# Designing a minibinder against a bacterial DUF2147 protein

The site on this bacterial DUF2147 domain-containing protein poses a mixed chemical problem. Positively charged side chains lie beside a hydrophobic loop and a strand with backbone groups available for pairing, and a 65-residue minibinder meets all of them at once.

Target sequence: MRKLLTVATLLFAFTINAQTIFGKWNSTNEETGEVDSVIEIYKKDNKAYAKVVKIMDPARQNSVCTACEGENKNKKILGLDILTGLEKDEDEWSGGEILDPRNGKVYKCYIKLVKDNKLKIRGFIGVSLFGKTKYWERAE

Starting binder: GEDEEEEADFENEDDIDLLFRIIKEQNPGLSDAEARAVMNGGNAEIMTAGVRRFARIKRARRAAQ

Predicted complex (target, then binder):
Amino acid sequence: MRKLLTVATLLFAFTINAQTIFGKWNSTNEETGEVDSVIEIYKKDNKAYAKVVKIMDPARQNSVCTACEGENKNKKILGLDILTGLEKDEDEWSGGEILDPRNGKVYKCYIKLVKDNKLKIRGFIGVSLFGKTKYWERAE
Amino acid sequence: GEDEEEEADFENEDDIDLLFRIIKEQNPGLSDAEARAVMNGGNAEIMTAGVRRFARIKRARRAAQ
Repeated sequence: MRKLLTVATLLFAFTINAQTIFGKWNSTNEETGEVDSVIEIYKKDNKAYAKVVKIMDPARQNSVCTACEGENKNKKILGLDILTGLEKDEDEWSGGEILDPRNGKVYKCYIKLVKDNKLKIRGFIGVSLFGKTKYWERAE
Repeated sequence: GEDEEEEADFENEDDIDLLFRIIKEQNPGLSDAEARAVMNGGNAEIMTAGVRRFARIKRARRAAQ
């Protein structure tokens, strides 16, 4: 049914209108402004997760999270879930956690599209007012 | 503009320790364990007041640089 393949293509165009945190995102180094990794946000069991899918520095391809605790201790950073368990709440995804693989710390977090191609990520302690914000740009 | 409540960023462990000290100063009856519980989400009102002072201190330190 060749006609059905054409319809499927049109349906994909409708599914990308305005909507989602899902897909690949460039994570930038705040000091240099350069992309240092690509993060893929994906859905599992109606929650959002994100994993490191690319590391730009050739010297760090086999780096591991030595500072992490529990099941993440000494896991390779490539493929590591760094956002876990986010639930949709109005215009944000929240209720989950972000892992900083540089120091192994886990923070509460929320994420939010601020533009179609720009994502706000805020990790925080206690309340969202005390935290740290990063912005990721949508990757191709 | 931003419509969100005032947000304050920490850069390192010294900033986290500063907030802990602020909470203890503002609430001298709290034990260390109770102040840590506040920082872990145990009392949003106390935490918010502490963060407000923290933000003022950080702004003043940047202005003095």

All structures and changes in binding described here are computed, not measured. Each trial modifies the template, meaning the best design so far, and is compared with it.

## 1. Glu5 to Ile, Phe10 to Ala and Leu19 to Val

In the starting binder, Glu5 rests against target Leu129 and Leu19 against target Phe130. Phe10, on the binder's strand, packs against the target's Tyr107, Ile125, Phe130 and Gly131, and hydrogen-bonds to Gly131 backbone to backbone.

Predicted affinity is lower, so the template stays. The variant cannot be placed reliably on the target. Losing the ring is a plausible cause, but the three substitutions cannot be separated.

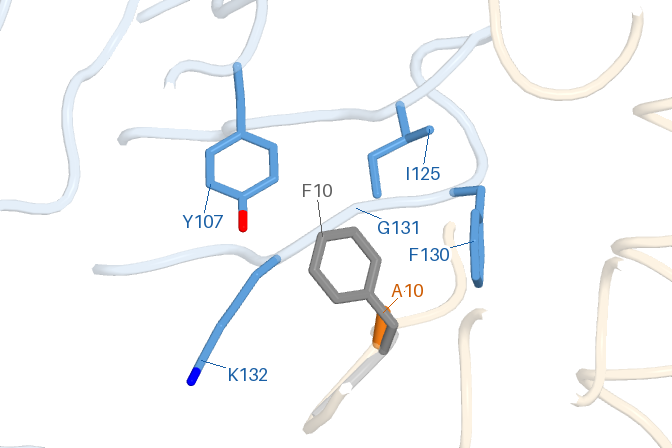
Phe10 to Ala near target Tyr107, Ile125 and Phe130, with the old side chain gray, the new one orange and target residues blue. The close-ups each come from a single predicted structure, whose polar contacts are dashed; the discussion ignores those that don't recur across predictions.

## 2. Phe10 to Pro

Only binder Phe10 changes, the residue that combines hydrophobic packing with strand pairing. By the model, this variant is less likely to bind, and it is dropped. Its position on the target is uncertain. Proline lacks both the aromatic ring and a backbone NH, so packing and pairing may each suffer.

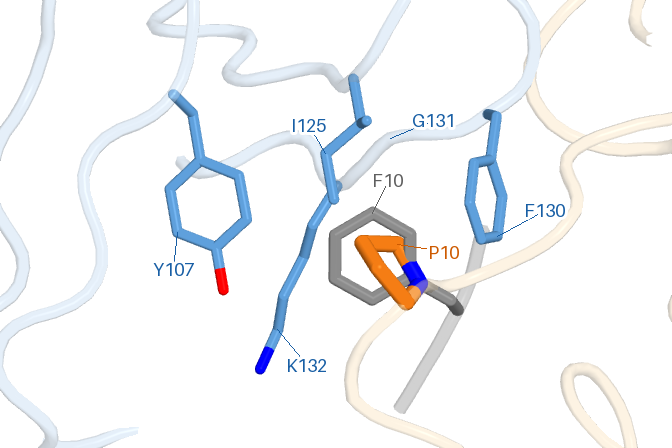
Phe10 to Pro beside target Tyr107, Ile125, Phe130 and Gly131.

## 3. Phe10 to Met

A flexible hydrophobic chain replaces the ring that lies against target Tyr107, Ile125 and Phe130. Predicted affinity is far lower, and Phe10 stays. No dependable complex emerges. Hydrophobicity alone seems insufficient, though the contacts do not explain why methionine fares worse than proline.

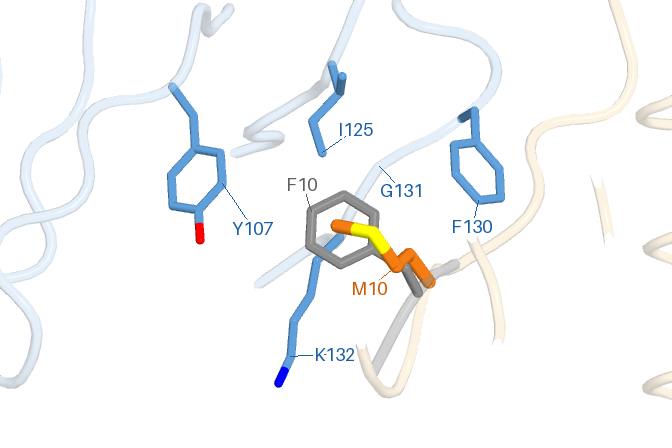
Phe10 to Met beside target Tyr107, Ile125 and Phe130.

## 4. Phe10 to Glu

This substitution brings a carboxylate to the same hydrophobic patch. The model finds the variant much less likely to bind, and the template is unchanged. Again the placement is unreliable. Burying a charge is probably costly, but what every replacement tried here shares is the loss of a flat, rigid ring.

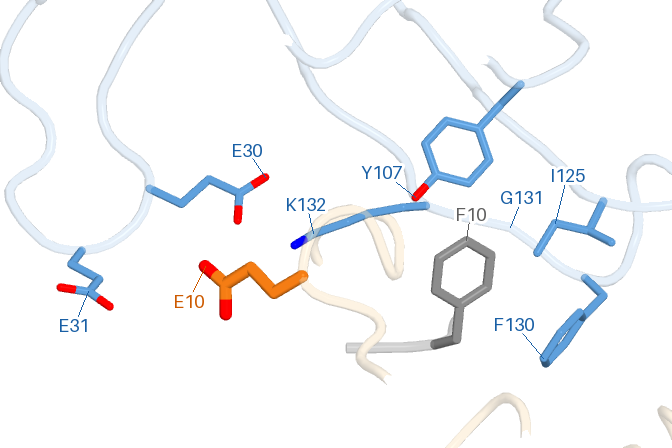
Phe10 to Glu, overlaid on the earlier design's pose, with target Glu30, Glu31, Tyr107, Ile125 and Phe130.

## 5. Glu2 to Leu

Glu2, in the binder's opening loop, has no lasting contact with the target. Predicted affinity is higher with leucine, and this design becomes the template. Leu2 makes no lasting contact either, while binder Asp9 gains packing against target Lys132 and binder Glu5 leaves target Leu129. The effect may be indirect, through the way the loop settles.

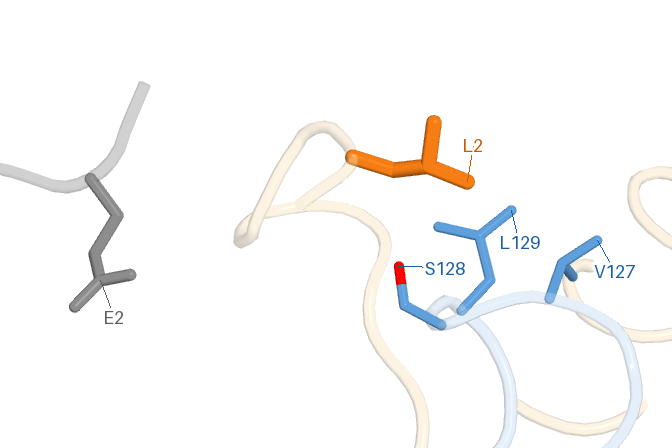
Glu2 to Leu near target Val127, Ser128 and Leu129, with the old binder overlaid on the new pose.

## 6. Leu2 to Phe, Glu7 to Asp and Ala8 to Gly

Binder Leu2 has no stable partner, whereas Glu7 hydrogen-bonds to target Tyr110 and forms salt bridges with Lys120 and Arg122. The backbone of binder Ala8 bonds to target Arg122 and pairs with Leu129 and Gly131.

The combination is far less likely to bind, by the model, and is set aside. It adopts no well-defined position. Aspartate may be too short and glycine may loosen the strand, but no substitution is tested alone.

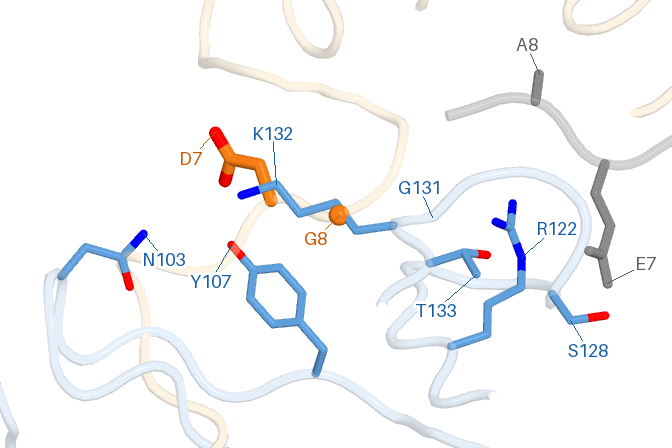
Glu7 to Asp and Ala8 to Gly, overlaid on the earlier design's pose, near target Tyr107, Arg122 and Gly131.

## 7. Asp9 to Asn

Binder Asp9 forms a salt bridge with target Arg122, packs against Lys132 and hydrogen-bonds to the backbone of Thr133. Predicted affinity is essentially unchanged, so the template keeps aspartate. Asn9 retains only a hydrogen bond to Arg122, which suggests that a polar group can serve here without a full charge.

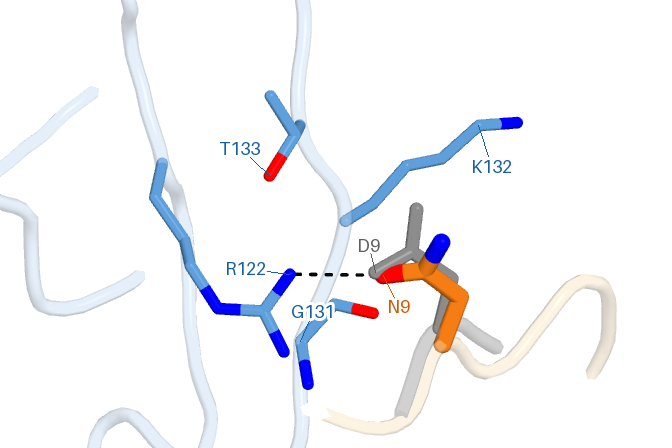
Asp9 to Asn beside target Arg122, Lys132 and Thr133.

## 8. Glu45 to Ala

Glu45 lies in the binder's third helix, without a persistent target contact. The model rates the variant more likely to bind, and Ala45 joins the template. It has no persistent contact either. Alanine's preference for helices might steady the fold, but the interface offers no explanation.

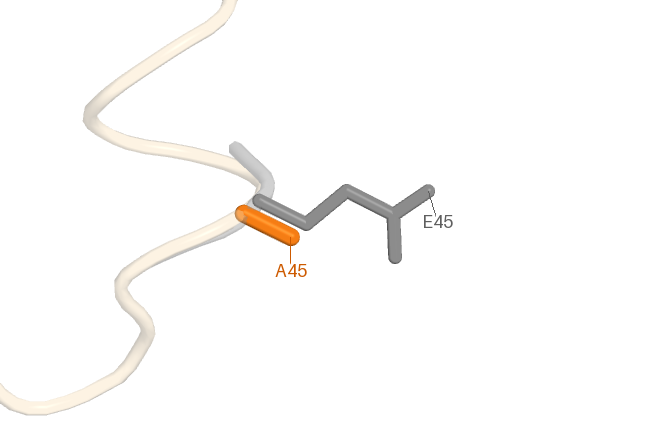
Glu45 to Ala, with no target residue close enough to be drawn.

## 9. Glu4 to Arg

In the template, binder Glu4 makes salt bridges from the opening loop to target Lys112 and Lys120. Reversing its charge gives lower predicted affinity, and glutamate stays. Arg4 loses these bridges and sits close to Lys120, where repulsion probably adds to the cost.

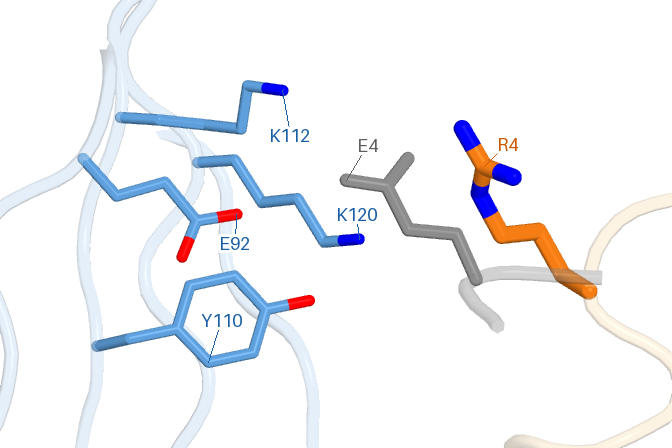
Glu4 to Arg among target Glu92, Tyr110, Lys112 and Lys120.

## 10. Ile16 to Gln

From the binder's first helix, Ile16 packs against target Ile125 and Phe130. Binding becomes much less likely in the model, so isoleucine is retained. Gln16 still touches Phe130 but no longer Ile125. A polar amide is probably a poor cover for this nonpolar surface.

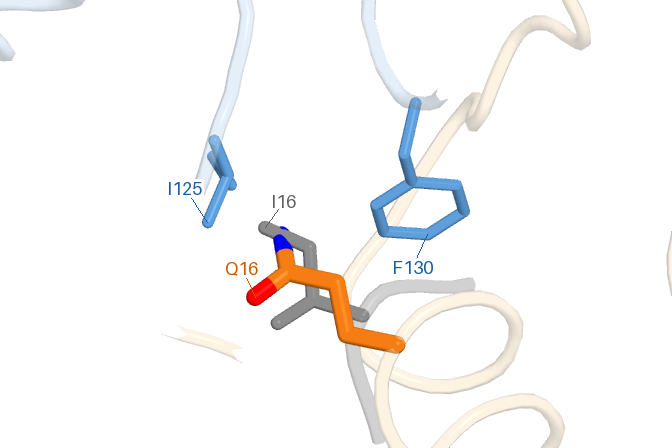
Ile16 to Gln beside target Ile125 and Phe130.

## 11. Asp9 to Leu

A nonpolar side chain replaces the binder carboxylate that sits by target Arg122, Lys132 and Thr133. Predicted affinity is much lower, and the variant is discarded. The model cannot settle on a complex. Since asparagine is tolerated, the likely problem is that leucine cannot hydrogen-bond to Arg122 through its side chain.

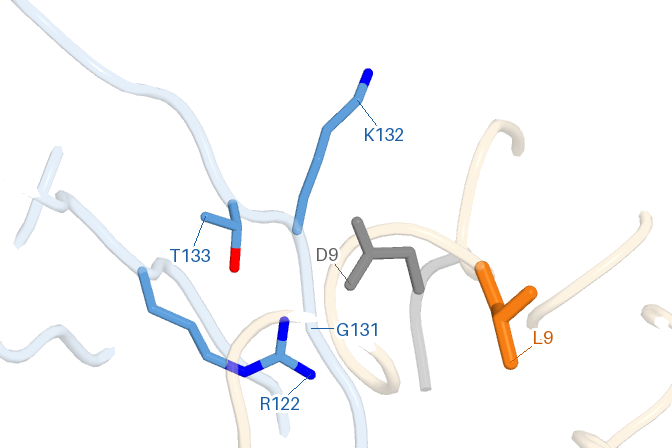
Asp9 to Leu, overlaid on the earlier design's pose, near target Arg122, Lys132 and Thr133.

## 12. Ala44 to Asp

Ala44, in the binder's third helix, only grazes target Val127. By the model, binding is about as likely as before, and the template stands. Asp44 packs against Val127, and binder Met39 gains a backbone hydrogen bond with target Gly126. Any benefit may be offset by placing a charge against valine.

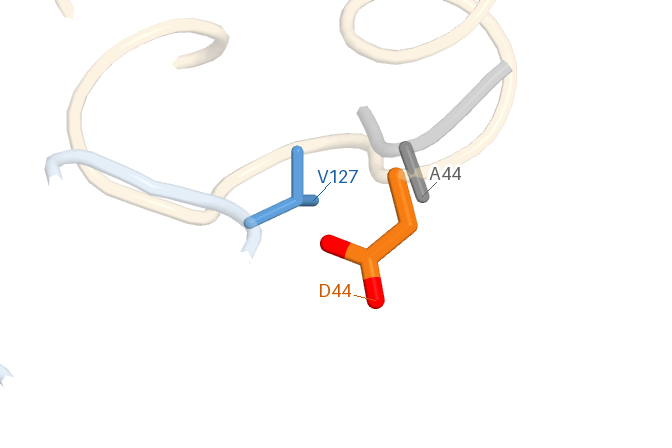
Ala44 to Asp beside target Val127.

## 13. Glu13 to Asp

Glu13, in the binder's first helix, forms a salt bridge with target Lys105. Shortening it leaves predicted affinity about level, and the substitution is not adopted. Asp13 keeps the bridge, perhaps because the flexible lysine can reach either acid.

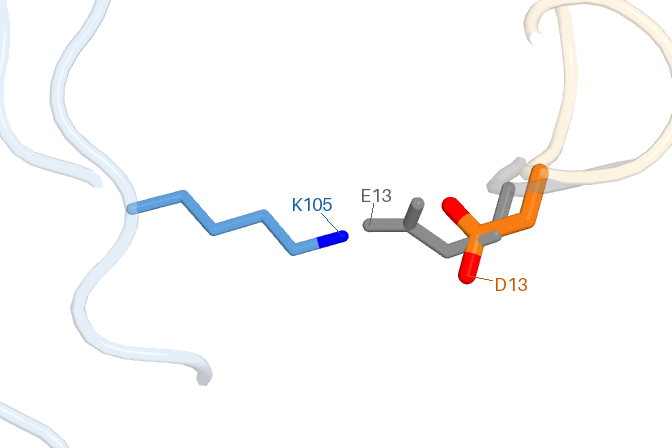
Glu13 to Asp beside target Lys105.

## 14. Ala8 to Val

Binder Ala8 uses its backbone to bond with target Arg122, Leu129 and Gly131. With valine, predicted affinity is higher, making this the new template. Val8 keeps the same hydrogen bonds. Its β-branched side chain favors an extended backbone, so it may hold the strand ready for pairing.

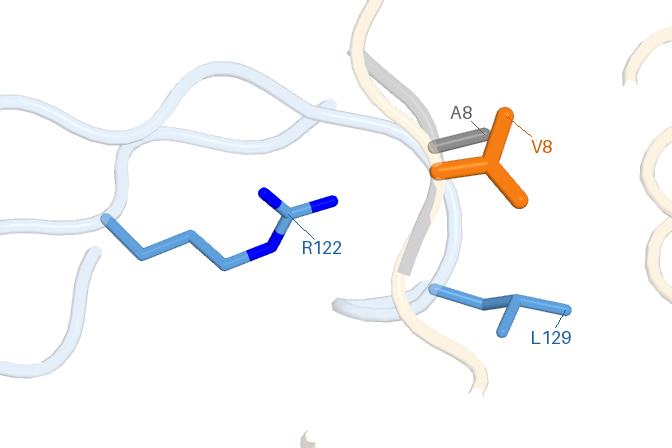
Ala8 to Val beside target Arg122 and Leu129.

## 15. Glu7 to Lys

This substitution reverses the charge of the binder residue that engages target Tyr110, Lys120 and Arg122. The variant is far less likely to bind, according to the model, and Glu7 stays.

Lys7 finds no stable partner, and the binder shifts. Salt bridges also disappear between binder Glu4 and target Lys112, binder Asp9 and target Arg122, and binder Glu13 and target Lys105. Glu7 thus appears to anchor the wider charged interface.

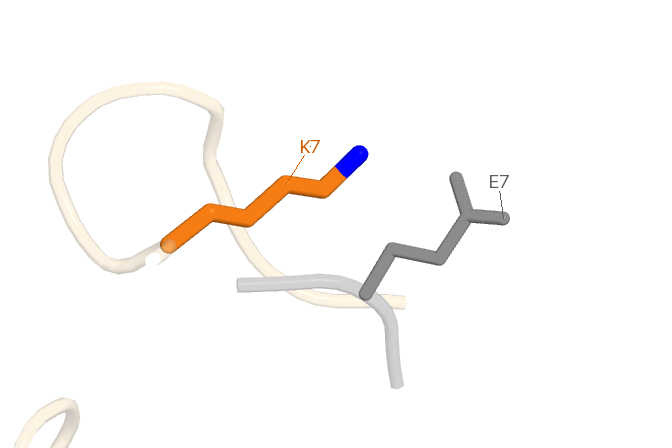
Glu7 to Lys, with the old binder overlaid on the new pose and no target residue near enough to be drawn.

## 16. Leu19 to Met, Leu30 to Tyr and Ile46 to Val

Binder Leu19 packs against target Phe130, while Leu30, in a loop, and Ile46, in the third helix, have no regular target contact. Together the substitutions give higher predicted affinity, and all three are kept.

Met19 still meets Phe130, and neither Tyr30 nor Val46 finds a partner on the target. Binder Glu7 and Phe10 regain packing against target Leu129 and Tyr107, respectively, while binder Ile16 leaves Phe130 but stays on Ile125. Subtle repacking may be responsible, though no single substitution can be credited.

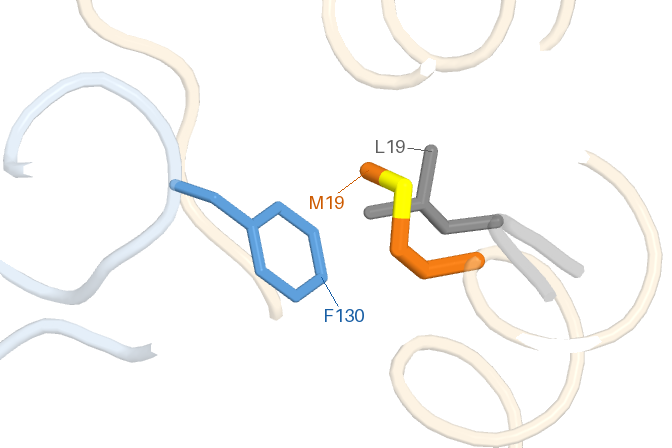
Leu19 to Met beside target Phe130.

## The resulting design

The best design overall comes from trial 16 and carries Leu2, Val8, Met19, Tyr30, Ala45 and Val46. Its predicted affinity is far higher than that of the starting binder, and its interface is modelled with confidence.

Final binder: GLDEEEEVDFENEDDIDLMFRIIKEQNPGYSDAEARAVMNGGNAAVMTAGVRRFARIKRARRAAQ

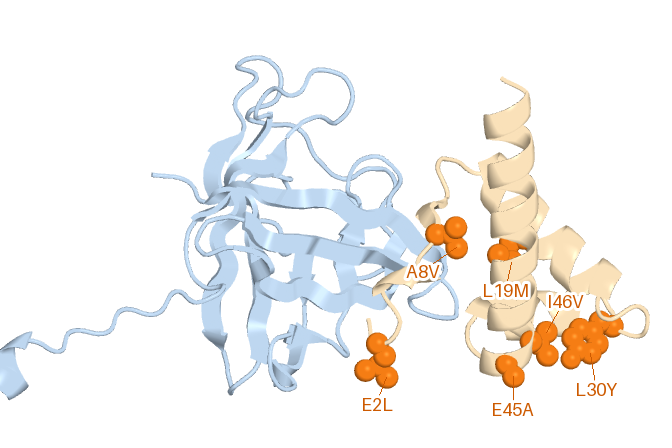
The final complex, with the target pale blue, the binder pale orange and side chains that differ from the start as orange spheres.

## What this target wants

The predictions favor a short binder strand paired with the backbone of target Leu129 and Gly131, with valine preferred to alanine at position 8 and phenylalanine at 10. Hydrophobic helix residues surround that anchor: binder Ile16 covers target Ile125, while Met19, Met47, Val51 and Phe54 gather around target Phe130. The last three are untested by substitution.

On the charged side, the model favors binder Glu4 facing target Lys112 and Lys120, and Glu7 facing Tyr110, Lys120 and Arg122. Binder position 9 accepts aspartate or asparagine beside target Arg122, and position 13 accepts either acid beside target Lys105.

The predictions argue against positive charge at binder positions 4 and 7, a nonpolar side chain at 9, loss of the ring at 10 and a polar residue at 16. With those features secured, positions without direct contacts, such as 2 and 45, are also worth varying.